User: A tyrosine ends the chain of my target, a DNA invertase-like protein. How does my 81-residue minibinder meet it and the surrounding surface?

Target: MQIGYVRVSTNDQNTDLQRNALNCAGCELIFEDKISGTKAERPGLKKLLRTLSEGDTLVVWKLDRLGRSMRHLVVLVEELRERGINFRSLDGCY

Starting binder: SLMTEREIQRFIRRMERLARRVGRPIHVYIFVGRKDGRVVYTFMLSRRNELLLGYVTSERELRDRLRDAREEIKRRYLGLQ

Predicted structure:
Amino acid sequence: MQIGYVRVSTNDQNTDLQRNALNCAGCELIFEDKISGTKAERPGLKKLLRTLSEGDTLVVWKLDRLGRSMRHLVVLVEELRERGINFRSLDGCY
Amino acid sequence: SLMTEREIQRFIRRMERLARRVGRPIHVYIFVGRKDGRVVYTFMLSRRNELLLGYVTSERELRDRLRDAREEIKRRYLGLQ
Repeated sequence: MQIGYVRVSTNDQNTDLQRNALNCAGCELIFEDKISGTKAERPGLKKLLRTLSEGDTLVVWKLDRLGRSMRHLVVLVEELRERGINFRSLDGCY
Repeated sequence: SLMTEREIQRFIRRMERLARRVGRPIHVYIFVGRKDGRVVYTFMLSRRNELLLGYVTSERELRDRLRDAREEIKRRYLGLQ
């Protein structure tokens, strides 16, 4: 199963474009978090990680929407690797 | 010149061989993306959930950055110069 993730701001006029791109890529579910100036919480991502199973694919719109830093990103992709979950960005990956 | 997909995969295999020589599980992640209309690469080497090396680099600089990363791992874990 392909499952998508987006992070959006209240001023992000391209939210529909992100969702449409993930739908066109074959995502059956899409989880979302809002960017808040006072909060760093990502309950949508947490819920998504609980939903993912071995053999599923996490699809993100852009890599920089997933992790704030390279350290956060490496921890996440290591978790996905350990769980047998595939990872794909719509910008592409190797 | 720019790296081809074949050259990138060859580098990954070379790093996997180096990790076996080091005796440590080093993982290689290379993600391609676009930023401001230009191709960029996110490159990460990791061990035990720790970032050993990482770069965000241009398409033109990718080969040199990957070479430098491999030499750095050799220096850190094999003591080679």

Model: All structures and outcomes here are computed, not measured, with each effect reflecting how a predicted interface is rated. That tyrosine, target Tyr94, lies against binder Glu5, Ile8, Ile30 and Tyr41. The binder's first strand pairs with the target's tail, while its sheet covers target Leu63 and the helix bearing Met70 and Glu78. The best design so far serves as the reference, beginning with this one.

User: Tell me if p.Tyr29Trp + p.Thr42Leu in the binder compromises predicted binding.

Model: Yes, predicted binding is severely compromised. In the reference, first-strand Tyr29 rests on target Val77 and Glu78 and hydrogen-bonds to the latter, while second-strand Thr42 touches target Leu63. Both replacements add bulk, but the candidate cannot be placed reliably, and neither edit can be blamed alone.

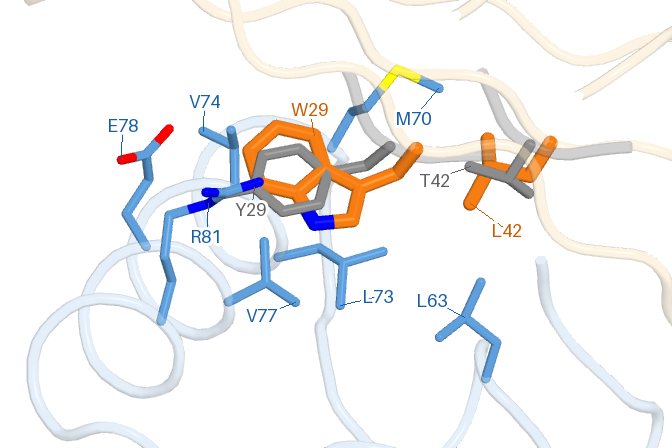
The p.Tyr29Trp + p.Thr42Leu candidate is overlaid on the reference near target Leu63, Val77 and Glu78, with old side chains gray, new ones orange and target residues blue. The close-ups each come from a single predicted structure, whose polar contacts are dashed; the discussion ignores those that don't recur across predictions.

User: I only have budget for candidates expected to improve binding. Does p.Asn49Arg qualify?

Model: It doesn't; predicted binding goes down. Asn49, in a binder loop, leans on target Glu78. The arginine candidate has no dependable bound arrangement, so contacts don't explain the loss.

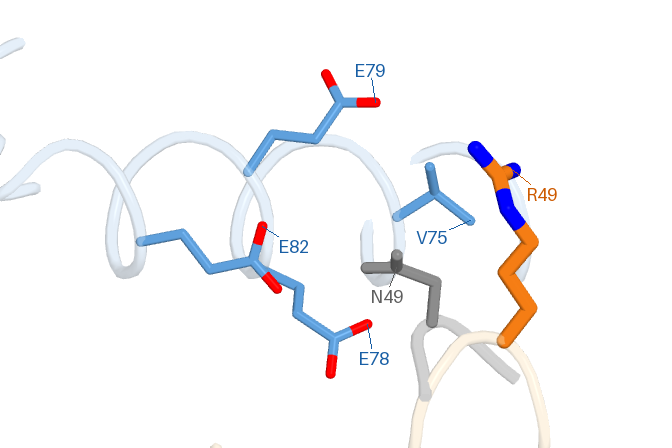
The p.Asn49Arg edit appears beside target Glu78, Glu79 and Glu82.

User: How does p.Tyr29Asn affect the modelled favourability of binding?

Model: It falls steeply in the prediction, and the binder's placement becomes uncertain. Asparagine can form hydrogen bonds, but is probably too short to cover target Val77 and reach Glu78 as tyrosine does.

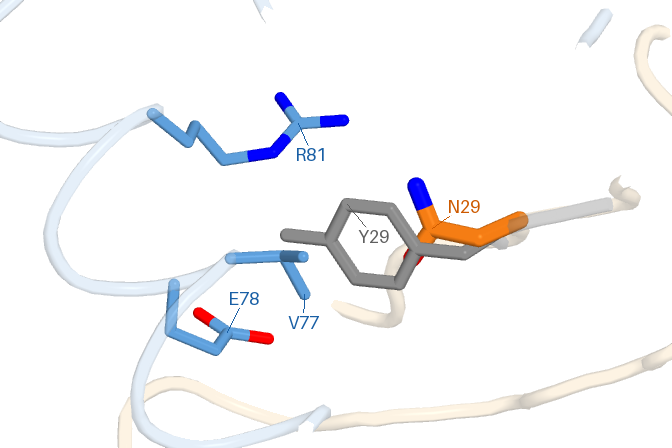
The p.Tyr29Asn edit is overlaid on the reference near target Val77, Glu78 and Arg81.

User: If p.Met44Arg + p.Val56Pro were the only difference from the reference, would predicted binding stay the same?

Model: No, it would be expected to drop sharply. Second-strand Met44 nestles among target Met70, Leu73 and Val74, while third-strand Val56 only grazes Met70. No convincing complex emerges. Burying a charge could be responsible, as could disrupting a strand with proline.

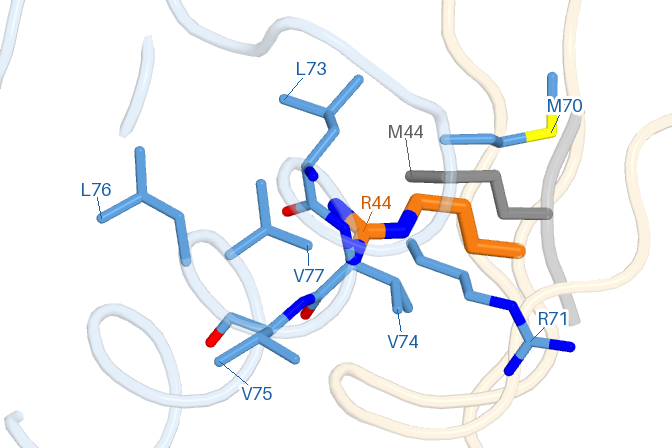
The p.Met44Arg edit is overlaid on the reference among target Met70, Leu73 and Val74.

User: Evaluate the effect of p.His27Glu + p.Tyr29Lys on computed affinity.

Model: Computed affinity decreases greatly. Both original first-strand residues hydrogen-bond to target Glu78, and His27 also touches target Arg81. The new geometry is unresolved, but glutamate may repel Glu78, and lysine lacks tyrosine's flat packing surface.

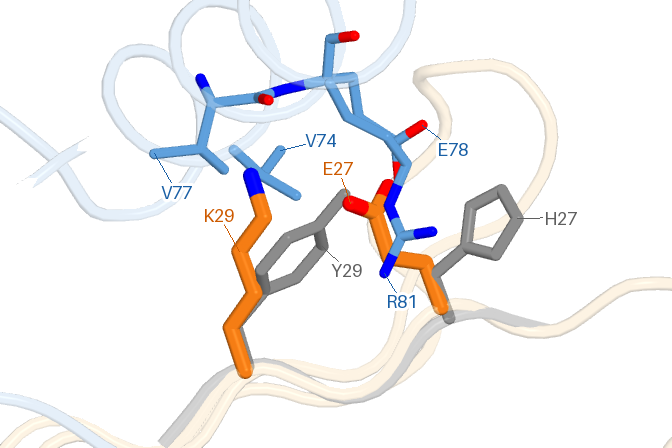
The p.His27Glu + p.Tyr29Lys edits are superimposed on the reference near target Val77, Glu78 and Arg81.

User: Does p.His27Glu + p.Phe31Trp favour or disfavour modelled binding?

Model: It strongly disfavours modelled binding, leaving no trustworthy placement. First-strand Phe31 normally fits against target Leu63, Phe87 and Cys93. Tryptophan might overfill that space, though the acid introduced near target Glu78 could also account for the result.

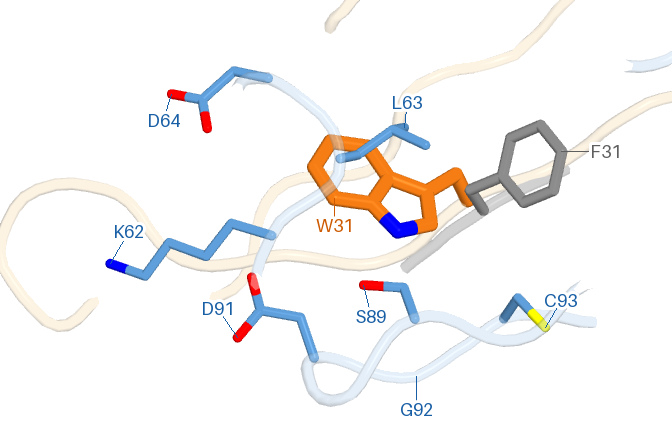
The p.Phe31Trp edit is superimposed on the reference near target Leu63 and Cys93.

User: Tell me whether p.Ser46Lys + p.Tyr55Met is expected to compromise binding.

Model: Yes, the predicted loss is large. Second-strand Ser46 hydrogen-bonds to target Glu78, and third-strand Tyr55 hardly reaches target Met70. Lysine may be too long here despite its complementary charge, but the edits come together and their contacts are uncertain.

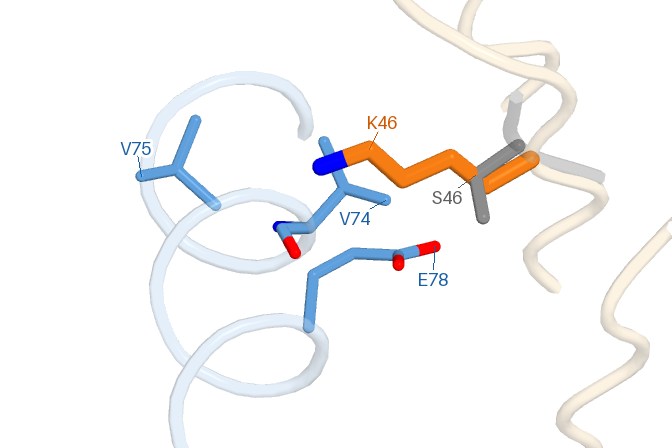
The p.Ser46Lys edit is laid over the reference beside target Val74, Val75 and Glu78.

User: Does p.Phe31Val + p.Phe43Gln earn a place in my budget?

Model: It doesn't; predicted binding falls a long way, with no reliable complex. Valine probably underfills the space between target Leu63, Phe87 and Cys93. Second-strand Phe43 only skims target Met70, although making it polar could disturb the binder's own fold.

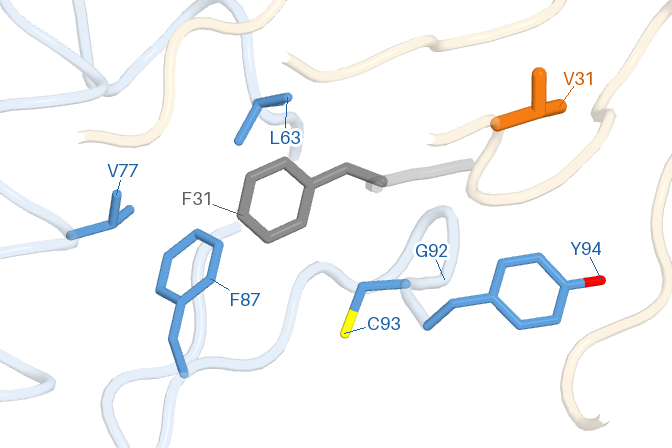
The p.Phe31Val edit is laid over the reference among target Leu63, Phe87 and Cys93.

User: What happens to the computed favourability of binding with p.Glu5Trp + p.Val32Ile?

Model: It is predicted to go far down. Glu5, in the first helix, touches target Tyr94. First-strand Val32 pairs its backbone with target Gly92 and lies along Cys93 and Tyr94. Larger side chains may crowd this tail, though no clear structure confirms that.

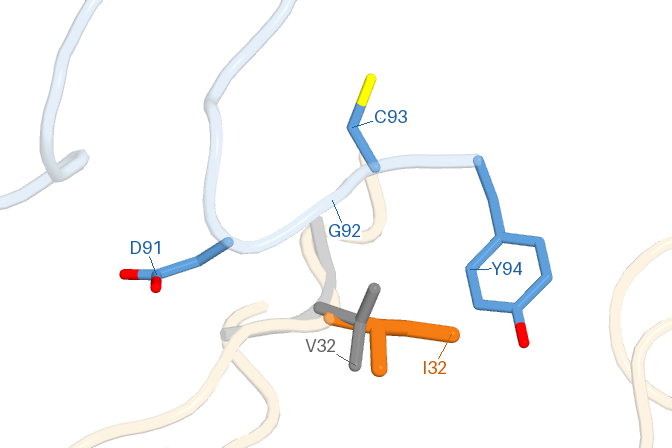
The p.Val32Ile edit is overlaid on the reference beside target Gly92, Cys93 and Tyr94.

User: With p.Ser46Tyr as the only change, would modelled binding hold steady?

Model: No, modelled binding would decrease greatly. Serine's small hydroxyl group, bonded to target Glu78, gives way to a large ring, and the binder has no assured position. I infer that there is little room against the target helix here.

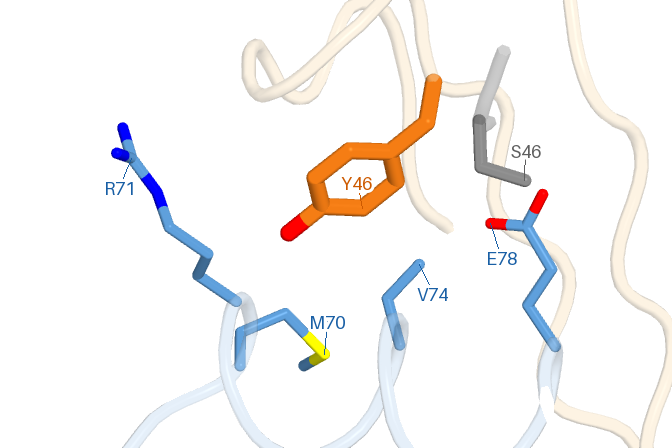
The p.Ser46Tyr edit appears with target Met70, Arg71, Val74 and Glu78.

User: Evaluate what p.Arg34Tyr does to predicted affinity.

Model: Predicted affinity decreases. First-strand Arg34 only brushes target Asp91, and tyrosine's contacts cannot be established. Losing a positive charge near that acid is a possible cause.

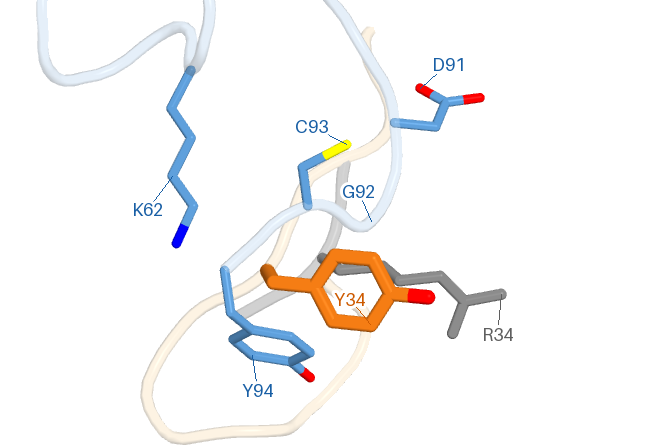
The p.Arg34Tyr edit is shown near target Lys62 and Asp91.

User: Is computed binding favoured or disfavoured by p.Gly54Ala?

Model: It is predicted to be disfavoured. Third-strand Gly54 scarcely meets target Met70, and the candidate's placement is unsure, so contacts leave the cost of this methyl group unexplained.

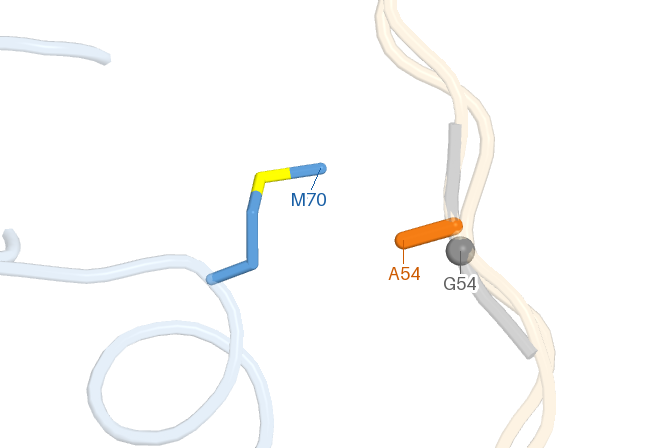
The p.Gly54Ala edit is shown beside target Met70.

User: Tell me if p.Glu5Asn + p.Met44Ile harms predicted binding.

Model: Yes, predicted binding suffers. Glu5 normally meets target Tyr94, and Met44 meets target Met70, Leu73 and Val74. Branched isoleucine may fit that patch less well than flexible methionine, but there is no firm structure, and either edit could contribute.

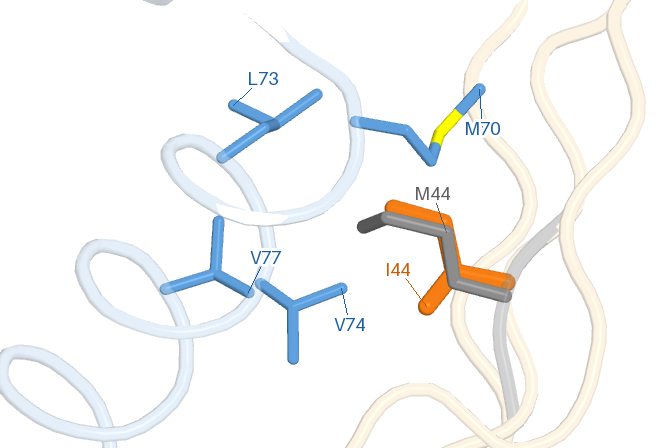
The p.Met44Ile edit appears among target Met70, Leu73, Val74 and Val77.

User: Does p.Val56Tyr qualify as an improvement worth paying for?

Model: It doesn't; predicted binding is about flat. Tyrosine settles against target Met70, which valine hardly reaches, but the added contact brings no evident benefit. The starting design remains the reference.

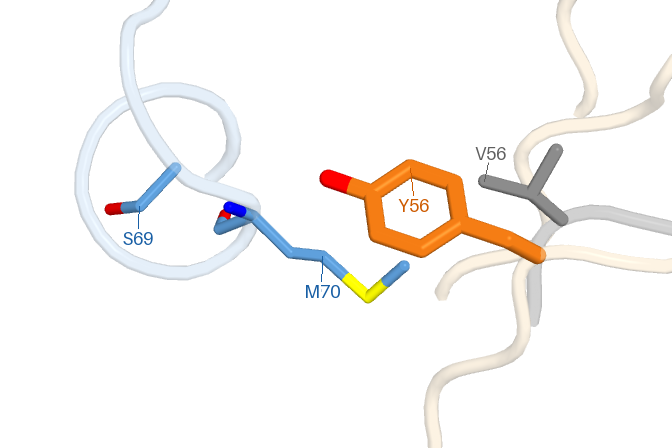
The p.Val56Tyr edit appears beside target Ser69 and Met70.

User: How does the modelled favourability of binding respond to p.Ser46Ala + p.Tyr55Phe?

Model: It rises greatly in the prediction, and this candidate becomes the reference. Ala46 rests against target Glu78 in place of serine's hydrogen bond, while Phe55, like tyrosine, only grazes target Met70. Elsewhere, binder Glu16 gains a salt bridge to target Arg81, and binder His27 gains packing against Glu78. Each edit removes a hydroxyl, perhaps letting the sheet seat better, but neither earns the credit alone.

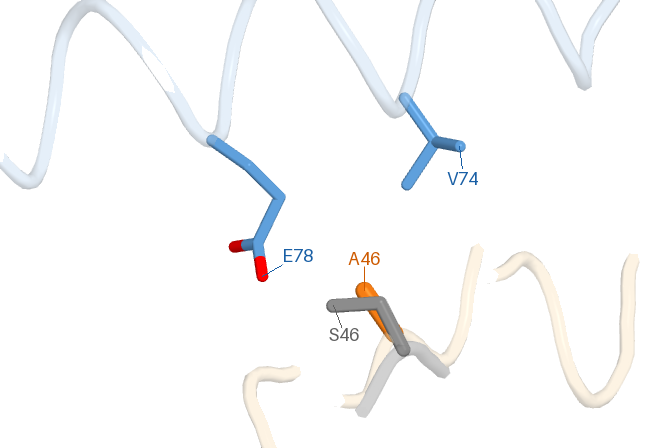
The p.Ser46Ala edit is shown with target Val74 and Glu78.

User: If only p.Ile30Phe were added to this reference, would predicted binding be unchanged?

Model: No, it would be expected to decrease. Phenylalanine touches target Tyr94, but Ile30's backbone hydrogen bond to it disappears. Binder Glu16 loses its salt bridge and His27 its packing on target Glu78. New contacts from binder Tyr29 to target Arg81 and binder Arg48 to Glu78 apparently don't compensate. The ring may shift the first strand's fit.

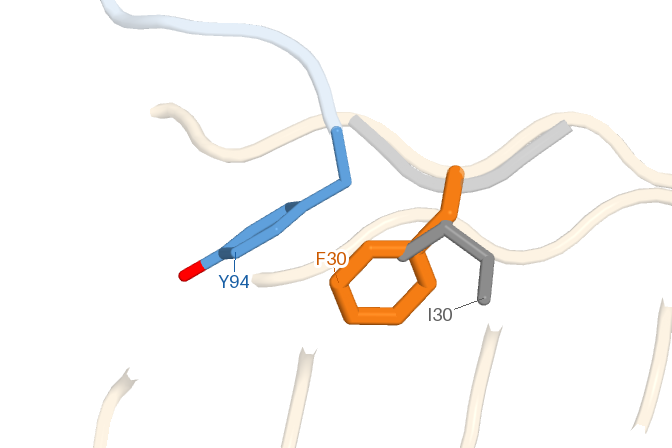
The p.Ile30Phe edit is shown against target Tyr94.

User: Evaluate the effect of p.Asn49Arg on the current reference's computed affinity.

Model: Computed affinity increases, and the edit is carried forward. In this reference, Asn49 makes a backbone hydrogen bond to target Glu78. Arginine keeps it, lies along target Glu78 and Glu79, and forms a salt bridge with Glu82. Since the same edit sets the starting design back, p.Ser46Ala + p.Tyr55Phe may position the loop so that arginine can use this acidic patch.

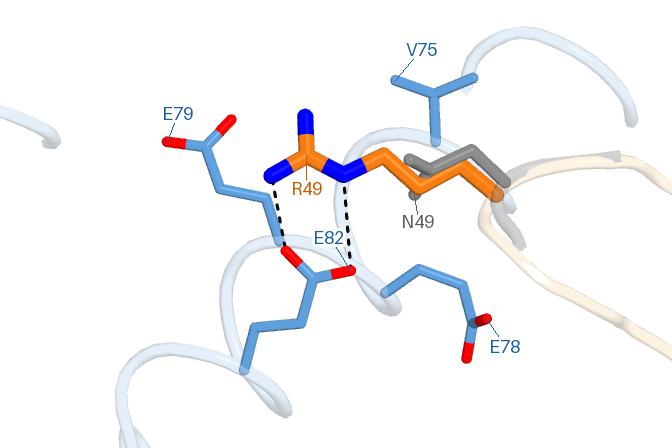
The p.Asn49Arg edit is shown with target Val75, Glu78, Glu79 and Glu82.

User: Does p.Gly33Gln + p.Val56Lys work for or against modelled binding?

Model: It favours modelled binding, so both edits join the reference. First-strand Gly33 only skims target Asp91, whereas glutamine reaches target Leu63. Lys56 lies against target Met70 more fully than valine does. Binder His27 gains a hydrogen bond to target Arg81, and binder Arg34 gains backbone hydrogen bonds to target Lys62 and Asp91. Both new side chains can offer carbon stems to nonpolar neighbours while keeping their tips in water, though their separate contributions are unknown.

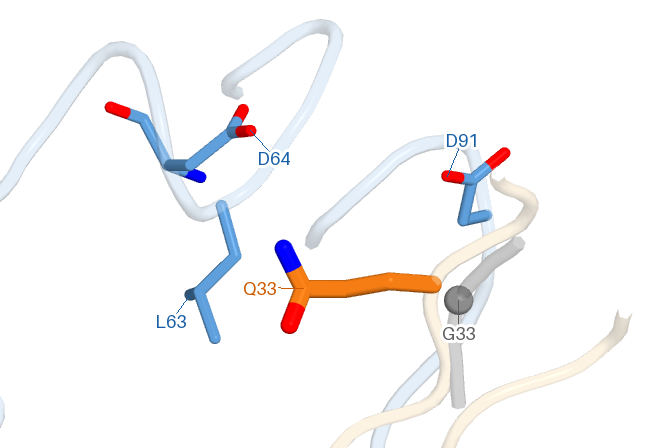
The p.Gly33Gln edit appears near target Leu63, Asp64 and Asp91.

User: Tell me if p.Ile30Trp compromises computed binding.

Model: Yes, computed binding is badly compromised. Ile30 here both packs against target Tyr94 and pairs with its backbone, while tryptophan holds no consistent target contact. Binder Ile8 and Ile12 also lose Tyr94, and Glu16 loses its bridge to target Arg81. As with phenylalanine, a bulky ring seems to upset the fit around the tail.

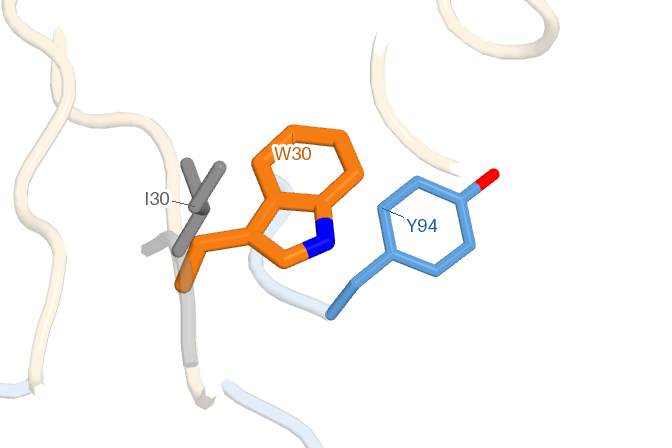
The p.Ile30Trp edit appears next to target Tyr94.

User: Which design comes out best overall?

Model: The one carrying p.Gly33Gln + p.Ser46Ala + p.Asn49Arg + p.Tyr55Phe + p.Val56Lys. Its predicted binding is far better than the start's, and its interface is modelled with confidence.

Final binder: SLMTEREIQRFIRRMERLARRVGRPIHVYIFVQRKDGRVVYTFMLARRRELLLGFKTSERELRDRLRDAREEIKRRYLGLQ

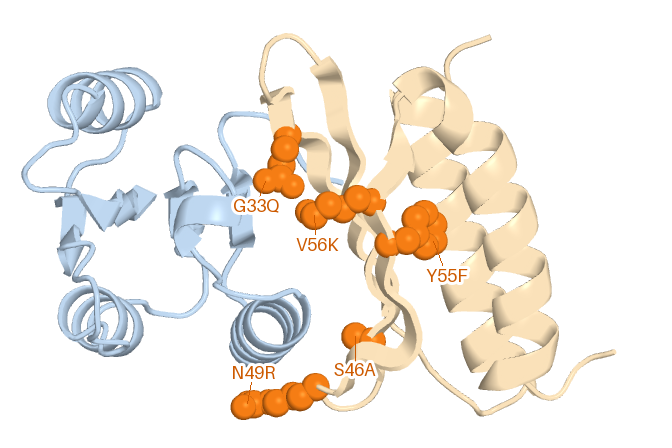
The whole final complex shows the target in pale blue and the binder in pale orange, with side chains that differ from the start as orange spheres.

User: What does this target want from a binder?

Model: The predictions favour a strand that pairs with target Gly92 and Tyr94 through binder Val32 and Ile30, with Glu5, Ile8 and Ile12 gathered around that tyrosine. They favour nonpolar cover too: binder Phe31 on target Leu63, Phe87 and Cys93, and binder Met44 and Leu51 around target Met70 and Val74. Long, polar-tipped Gln33 and Lys56, taken together, extend that cover.

Around target Glu78 and Arg81, they favour hydrogen-bonding rings at binder positions 27 and 29, an acid at 16, and a small residue at 46, best seen as alanine alongside Phe55. With that pair present, arginine at 49 suits target Glu82.

They argue against aromatic bulk at binder positions 30 and 46, shortening Tyr29 to asparagine, tyrosine at 34 and alanine at 54. Charge at 44, an acid at 27 and resizing Phe31 also look unfavourable, although that evidence comes only from paired edits.